User: A tryptophan on one of the target's helices is the most distinctive residue of this site. The target is a bacterial HEAT repeat domain-containing protein, and the binder is a 66-residue minibinder.

Target sequence: MRQHCSSSASRSLRFWLPCFIATVLLCSCQGPNYKVSDRGPWAGLASEEPVVRTQTIHAIAGTLNRNLAPLLFPLLNDRDKWVRLNARSTILLLAGERKDSAPKYDYLAPPRARRYAVSDHQQWWNRLSSPALLSP

Starting binder: KKKRKRQYLYYMISALFILIRLGVSPEALAKAAEAVVDYAKRAAESDDDDDDELEDKIFRLFDSLL

Co-folded model of the target and the binder:
Amino acid sequence: MRQHCSSSASRSLRFWLPCFIATVLLCSCQGPNYKVSDRGPWAGLASEEPVVRTQTIHAIAGTLNRNLAPLLFPLLNDRDKWVRLNARSTILLLAGERKDSAPKYDYLAPPRARRYAVSDHQQWWNRLSSPALLSP
Amino acid sequence: KKKRKRQYLYYMISALFILIRLGVSPEALAKAAEAVVDYAKRAAESDDDDDDELEDKIFRLFDSLL
């Protein structure tokens, strides 16, 4: 009787490592999210009232929780210029030391350019979250 | 209208708090705060839309700080 075979369940890094790597890669390949949050504690981001959207952005800023920054990227294409300004400045606040590397942003750009800004900031943020993908 | 001016004031005050937390220079913050106070004083004096130029100037001031 050789050694007992630890059930194939939770024993070897080689089974977990490929699964973990595939999961990370799939998450990294996600396309931009243009949809504003309309559920949960941050549902005010989808309000018809720009004052409520701004109040919700301010509440997010108060948390200083950078995991909430992706909720703000769709608001970079908001129809109200002040909502866009408050959203971008909060994104910079949550970025902390990395804010200097943020994509350029034109608060008065037409909607097509603002959609590109949403995508640019999403990609930028993904790069901040994935240091293993940093170029040498 | 008076409701619109209050909405702009909310936007400006919210942006000021974010700029404070971003660590923008005290000179720039003082300039922005003075402009917001000026807007608030003018809005209290009149319900007209004659403050649209000041609102746009303040927006561009905040834009320049970001």

How do they meet?

Reply: The binder's first and third helices flank that tryptophan, the target's Trp82. All structures and outcomes here come from computation and may differ from real binding. Each trial is compared with the parent sequence, meaning the best design so far.

User: The first trial puts glutamine in place of Arg21, which hydrogen-bonds to the backbone of the target's Ala61 and touches Leu93. How does binding shift, if at all?

Reply: Predicted binding barely shifts, so the parent sequence stays. Glutamine keeps the Leu93 contact. The Ala61 bond goes, as do the hydrogen bonds from the binder's Ser14 to the target's His58 and Asn86, suggesting that these contribute little.

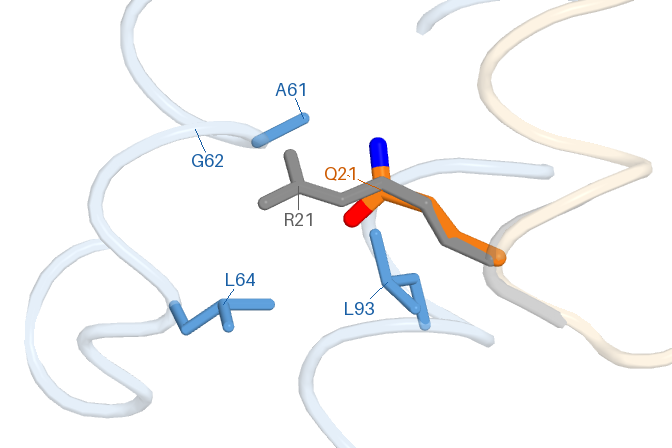
Glutamine in place of Arg21 near Ala61, Gly62, Leu64 and Leu93, with the old side chain gray, the new one orange and target residues blue. In every panel, a dashed line is a polar contact in that particular model; some don't hold up in repeat predictions, and the text doesn't count them.

User: The binder's Phe62 rests against the target's Trp82 and Leu85. Would proline in place of Phe62 be preferred?

Reply: No, the parent sequence is predicted to bind far better. The variant has no reliable placement on the target. Proline removes an aromatic ring and cannot donate a backbone hydrogen bond, so it probably costs both packing and helix stability.

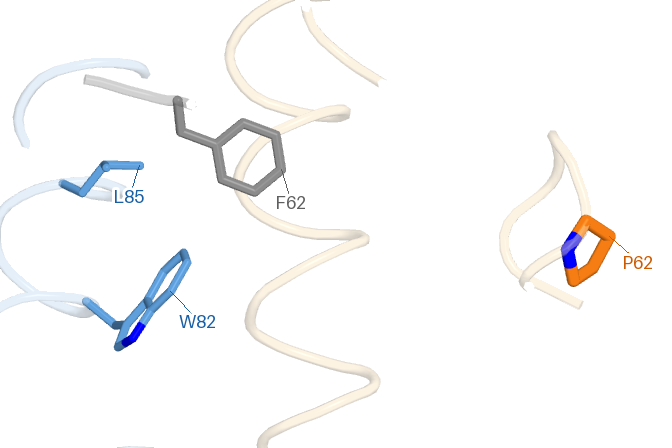
Proline in place of Phe62, overlaid on the parent sequence's pose beside the target's Trp82 and Leu85.

User: Back at the residue contacting the target's Ala61 and Leu93, which way does binding move with tryptophan in place of Arg21?

Reply: Downward in the prediction, so the edit is dropped. Tryptophan touches the target's His58, Ala61, Gly62 and Leu93, but lacks the hydrogen bond. Glutamine loses that bond harmlessly, so the rigid ring's bulk is the likelier problem.

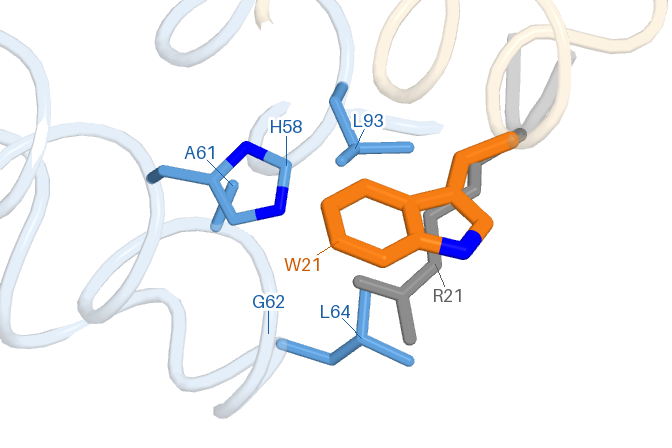
Tryptophan in place of Arg21, with the target's His58, Ala61, Gly62, Leu64 and Leu93.

User: The backbone of the binder's Ala15 hydrogen-bonds to the target's Asn86. With proline in place of Ala15, would binding remain the same?

Reply: No, it is expected to fall sharply. Proline touches the target's Leu85 and Asn86 without that bond. The binder's Tyr8 also leaves Trp82, and its Ser14 loses the His58 bond. Proline probably distorts the first helix.

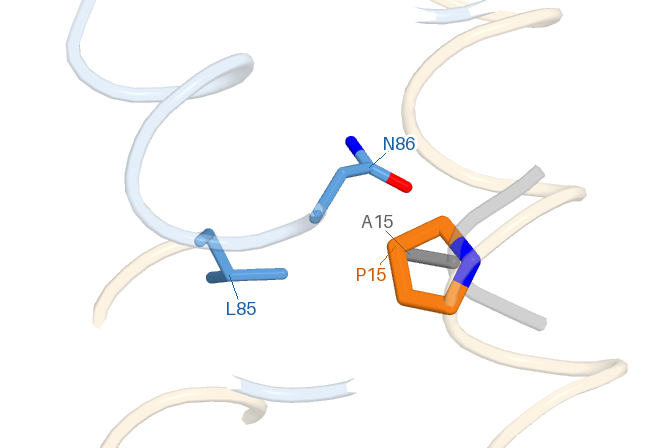
Proline in place of Ala15, with the target's Leu85 and Asn86.

User: At that same contact with Asn86, how does tyrosine in place of Ala15 shift binding?

Reply: Predicted binding shifts downward. Tyrosine reaches the target's Leu85 and Ser89, but the backbone bond disappears, along with Ser14's hydrogen bonds and the contact between the binder's Leu66 and Leu85. This spot seems to need a small, helix-friendly residue, and alanine stays.

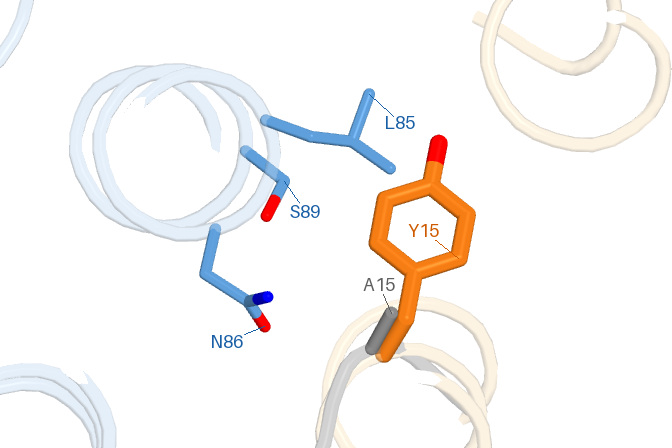
Tyrosine in place of Ala15, with the target's Leu85, Asn86 and Ser89.

User: The binder's Leu22 lies against the target's Leu92, Leu93 and Lys99. Would glutamine in place of Leu22 be preferred?

Reply: No, the parent sequence is predicted to bind much better. Glutamine hydrogen-bonds to the target's Ser89 backbone and keeps Leu93, but loses Leu92 and Lys99. Elsewhere on the binder, Ile18 gains contact with Asn86 and Ser14 loses its hydrogen bonds. A polar amide probably cannot replace leucine on this greasy patch.

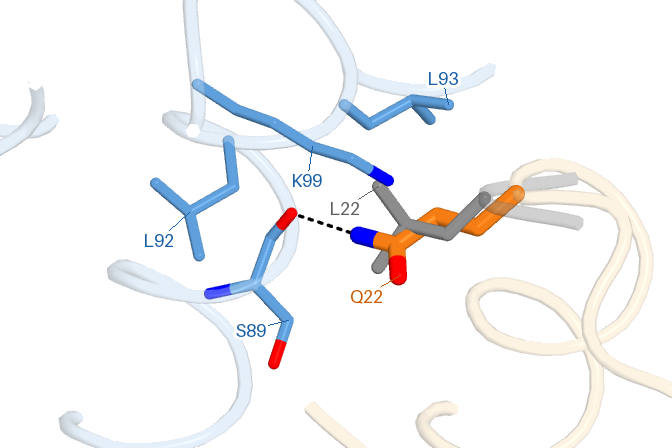
Glutamine in place of Leu22, with the target's Ser89, Leu92, Leu93 and Lys99.

User: The binder's terminal Leu66 touches the target's Leu85, Ser89 and Tyr107. Which direction does binding take with isoleucine in place of Leu66?

Reply: Downward: modelled binding deteriorates, and leucine stays. Isoleucine keeps Leu85 and Ser89 but misses Tyr107. It branches closer to the backbone, so shape probably matters here as well as hydrophobicity.

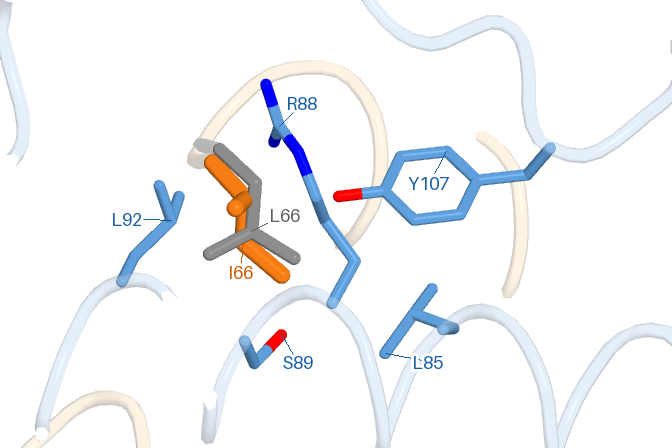
Isoleucine in place of Leu66, with the target's Leu85, Arg88, Ser89, Leu92 and Tyr107.

User: The binder's Asp56 forms a salt bridge with the target's Lys81. With isoleucine in place of Asp56, would binding remain the same?

Reply: Yes, about the same in the prediction, so the parent sequence stands. Isoleucine makes no lasting contact with the target. The bridge may be dispensable because the binder's Glu55 also pairs with Lys81.

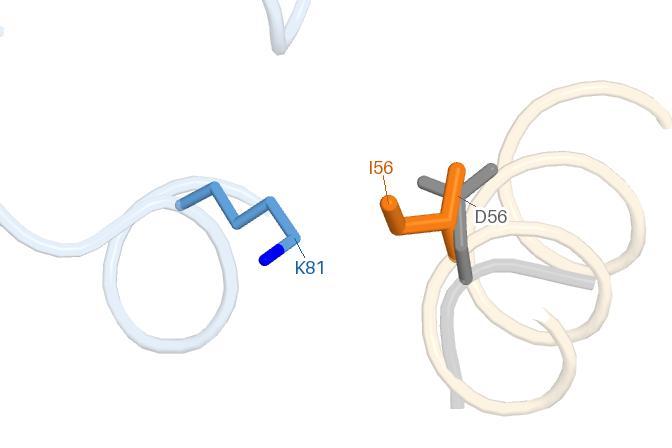
Isoleucine in place of Asp56, with the target's Lys81.

User: The binder's Gln7 leans on the target's Val51. How does aspartate in place of Gln7 shift binding?

Reply: Predicted binding shifts upward, and this variant becomes the parent sequence. Aspartate only grazes Val51, so the contacts do not explain the gain.

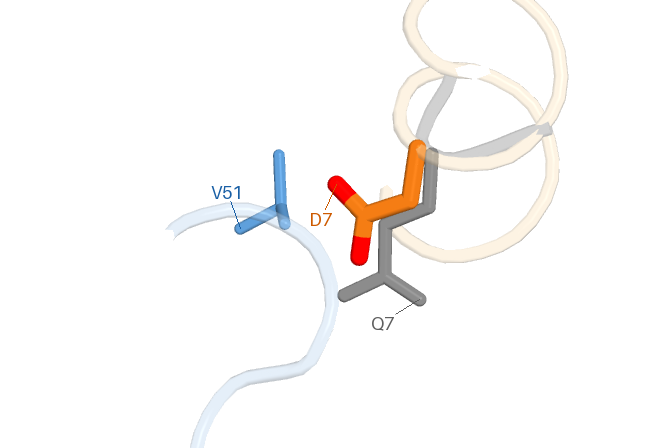
Aspartate in place of Gln7, with the target's Val51.

User: The binder's Ser14 hydrogen-bonds to the target's His58 and Asn86. Would valine in place of Ser14 be preferred?

Reply: Yes, it is predicted to bind better and is carried forward. Valine nestles among the target's Thr54, His58 and Asn86, although the binder's Phe17 loses contact with His58 and its Arg21 with Leu64. Filling this space with a compact nonpolar group seems worth more than serine's hydrogen bonds.

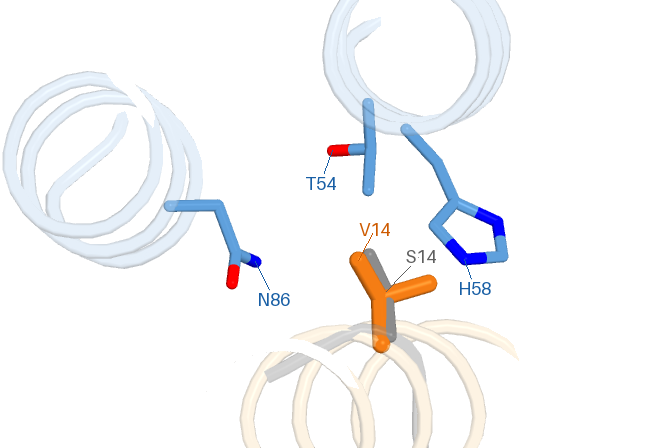
Valine in place of Ser14, with the target's Thr54, His58 and Asn86.

User: That valine now touches Thr54, His58 and Asn86. Which way does binding move with methionine in place of Val14?

Reply: Downward: computed binding weakens, so valine stays. Methionine keeps Thr54 and His58 but loses Asn86. Its long, flexible chain probably fits this small space less snugly.

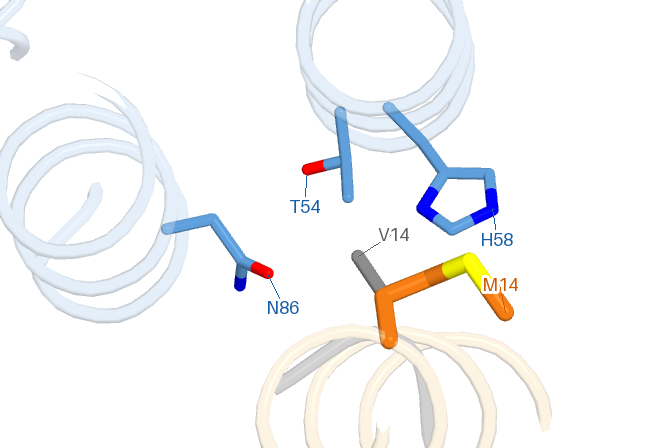
Methionine in place of Val14, with the target's Thr54, His58 and Asn86.

User: The binder's Arg60 has no consistent contact with the target. With histidine in place of Arg60, would binding remain the same?

Reply: Yes, essentially the same in the prediction, and the edit is not kept. Histidine just brushes the target's Leu108, so this position seems peripheral.

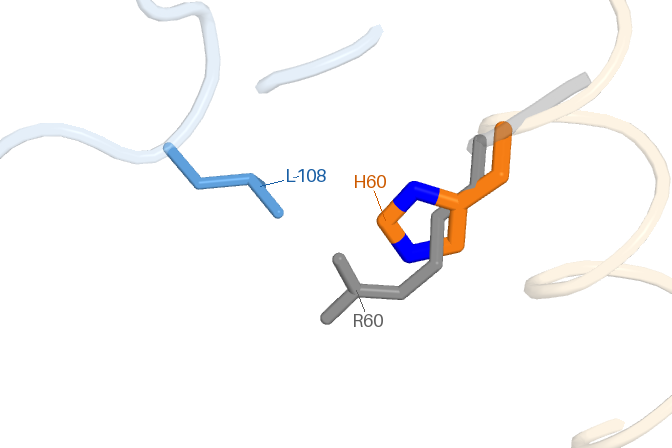
Histidine in place of Arg60, with the target's Leu108.

User: The binder's Tyr11 touches the target's Pro50, Val51, Thr54 and Trp82. It also hydrogen-bonds to Val51's backbone and, through its own backbone, to Asn86. How does tryptophan in place of Tyr11 shift binding?

Reply: Predicted binding drops steeply, so tyrosine stays. Tryptophan keeps those packing partners, adds the target's Asp80 and hydrogen-bonds to Thr54, but loses the bonds to Val51 and Asn86. Tyrosine's size and hydroxyl probably match this pocket in a way the larger ring cannot.

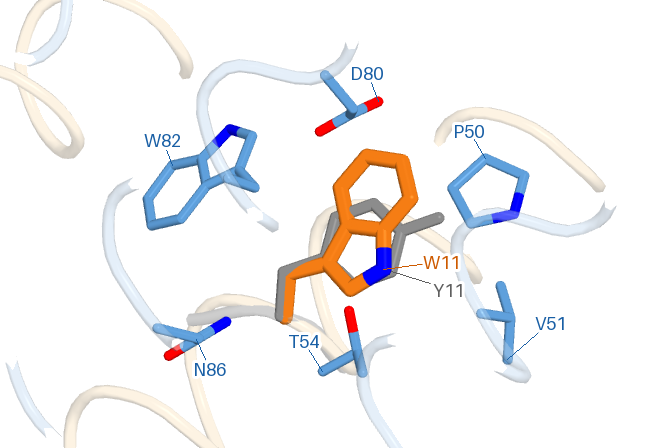
Tryptophan in place of Tyr11, with the target's Pro50, Val51, Thr54, Asp80, Trp82 and Asn86.

User: Returning to the target's Leu92, Leu93 and Lys99, would phenylalanine in place of Leu22, which touches them, be preferred?

Reply: No, the parent sequence is expected to bind better. Phenylalanine contacts the target's Ser89, Leu92 and Leu93 but misses Lys99, and the binder's Leu66 loses Tyr107. Taken with glutamine, this suggests that the patch favors both leucine's nonpolar character and its shape.

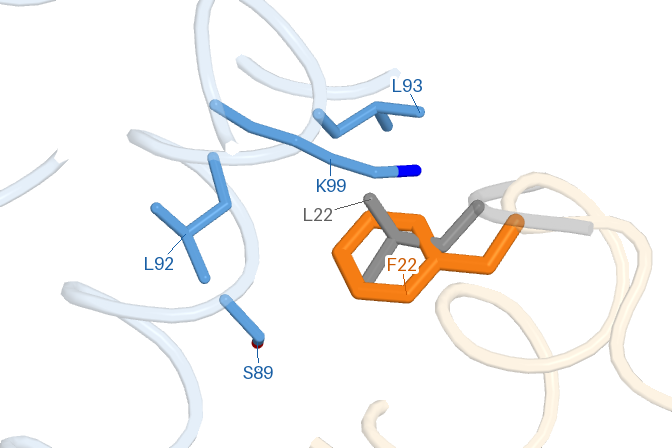
Phenylalanine in place of Leu22, with the target's Ser89, Leu92, Leu93 and Lys99.

User: The binder's Asp63 sits against the target's Tyr107. Which direction does binding take with valine in place of Asp63?

Reply: Upward: predicted binding improves, making this the new parent sequence. Valine keeps the Tyr107 contact, and the binder's Arg21 regains the target's Leu64. A nonpolar group probably suits the aromatic ring better than a carboxylate, which is costly to shield from water.

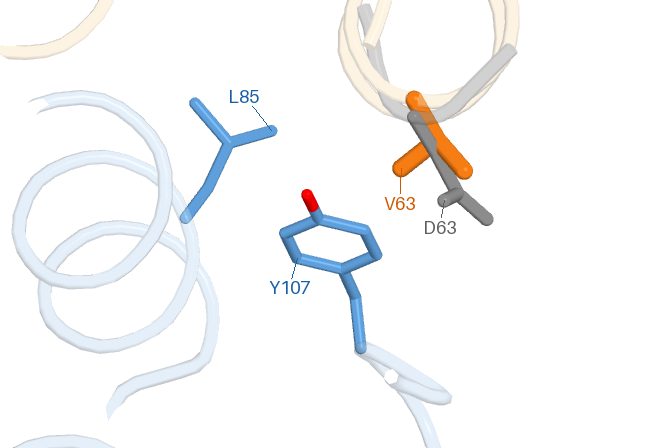
Valine in place of Asp63, with the target's Leu85 and Tyr107.

User: The binder's Glu55 forms a salt bridge with the target's Lys81 and a hydrogen bond with Trp82. With tryptophan in place of Glu55, would binding remain the same?

Reply: No, it is predicted to decrease, so glutamate stays. Tryptophan touches both residues but makes neither bond. The binder's Phe17 and Ile18 gain contact with His58 and Asn86 respectively, while its Tyr8 loses Trp82 and its Phe62 loses Leu85. The lost polar bonds and disturbed packing probably outweigh the gains.

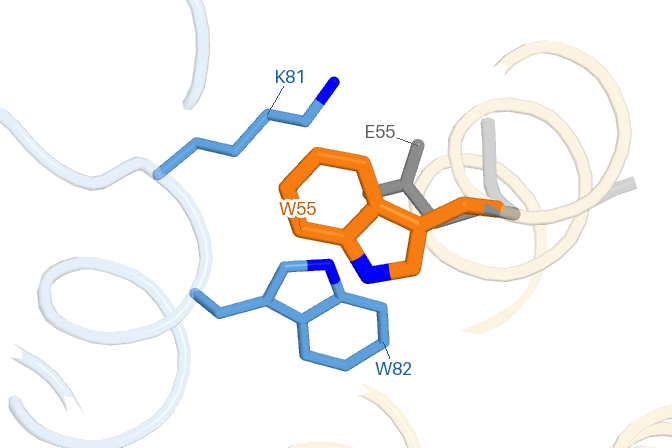
Tryptophan in place of Glu55, with the target's Lys81 and Trp82.

User: The binder's Tyr10 lies along the target's Val51, Thr54 and Gln55. How does tryptophan in place of Tyr10 shift binding?

Reply: Modelled binding hardly shifts, and the parent sequence stays. Tryptophan keeps only Gln55, while the binder's Phe17 regains the target's His58. This position seems to tolerate either ring.

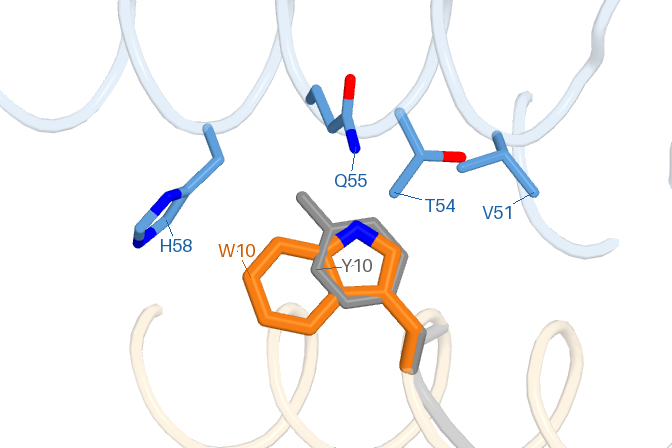
Tryptophan in place of Tyr10, with the target's Val51, Thr54, Gln55 and His58.

User: Which design comes out best overall?

Reply: The one with aspartate in place of Gln7, valine in place of Ser14 and valine in place of Asp63. It is predicted to bind far better than the starting binder, with a confidently modelled interface.

Final binder: KKKRKRDYLYYMIVALFILIRLGVSPEALAKAAEAVVDYAKRAAESDDDDDDELEDKIFRLFVSLL

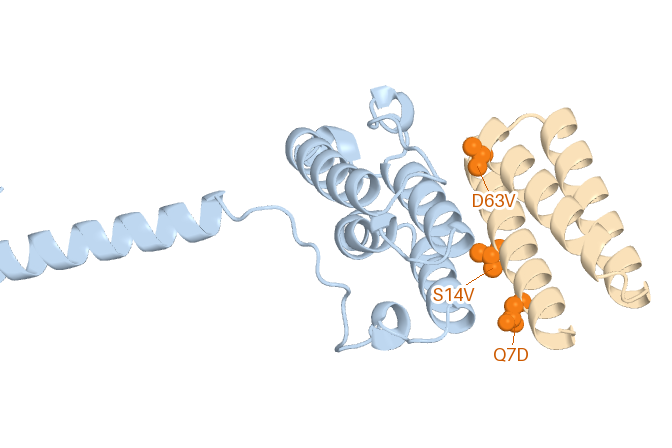
The whole final complex, with the target pale blue, the binder pale orange and the side chains that differ from the start as orange spheres.

User: What does this target want from a binder?

Reply: The predictions favor closely fitted packing around the target's Trp82 and Leu85. On the binder's first helix, they favor tyrosine at 11, compact valine at 14, small alanine at 15 beside the target's Asn86, and leucine at 22 against its Leu92 and Leu93. Aspartate at 7 also helps, for unclear reasons.

Along the third helix and tail, they favor glutamate at 55 for the target's Lys81 and Trp82, phenylalanine at 62, and valine at 63 and leucine at 66 against its Tyr107. The binder's Tyr8, Met12 and Phe59 also contact Trp82, though no trial tests them. Positions 10, 56 and 60 tolerate the edits tried, and 21 accepts glutamine.

The predictions disfavor proline in the contacting helices, a polar side chain at 22, isoleucine at 66, and bulkier replacements at 11, 14, 15, 21, 22 and 55, even when these touch more of the target.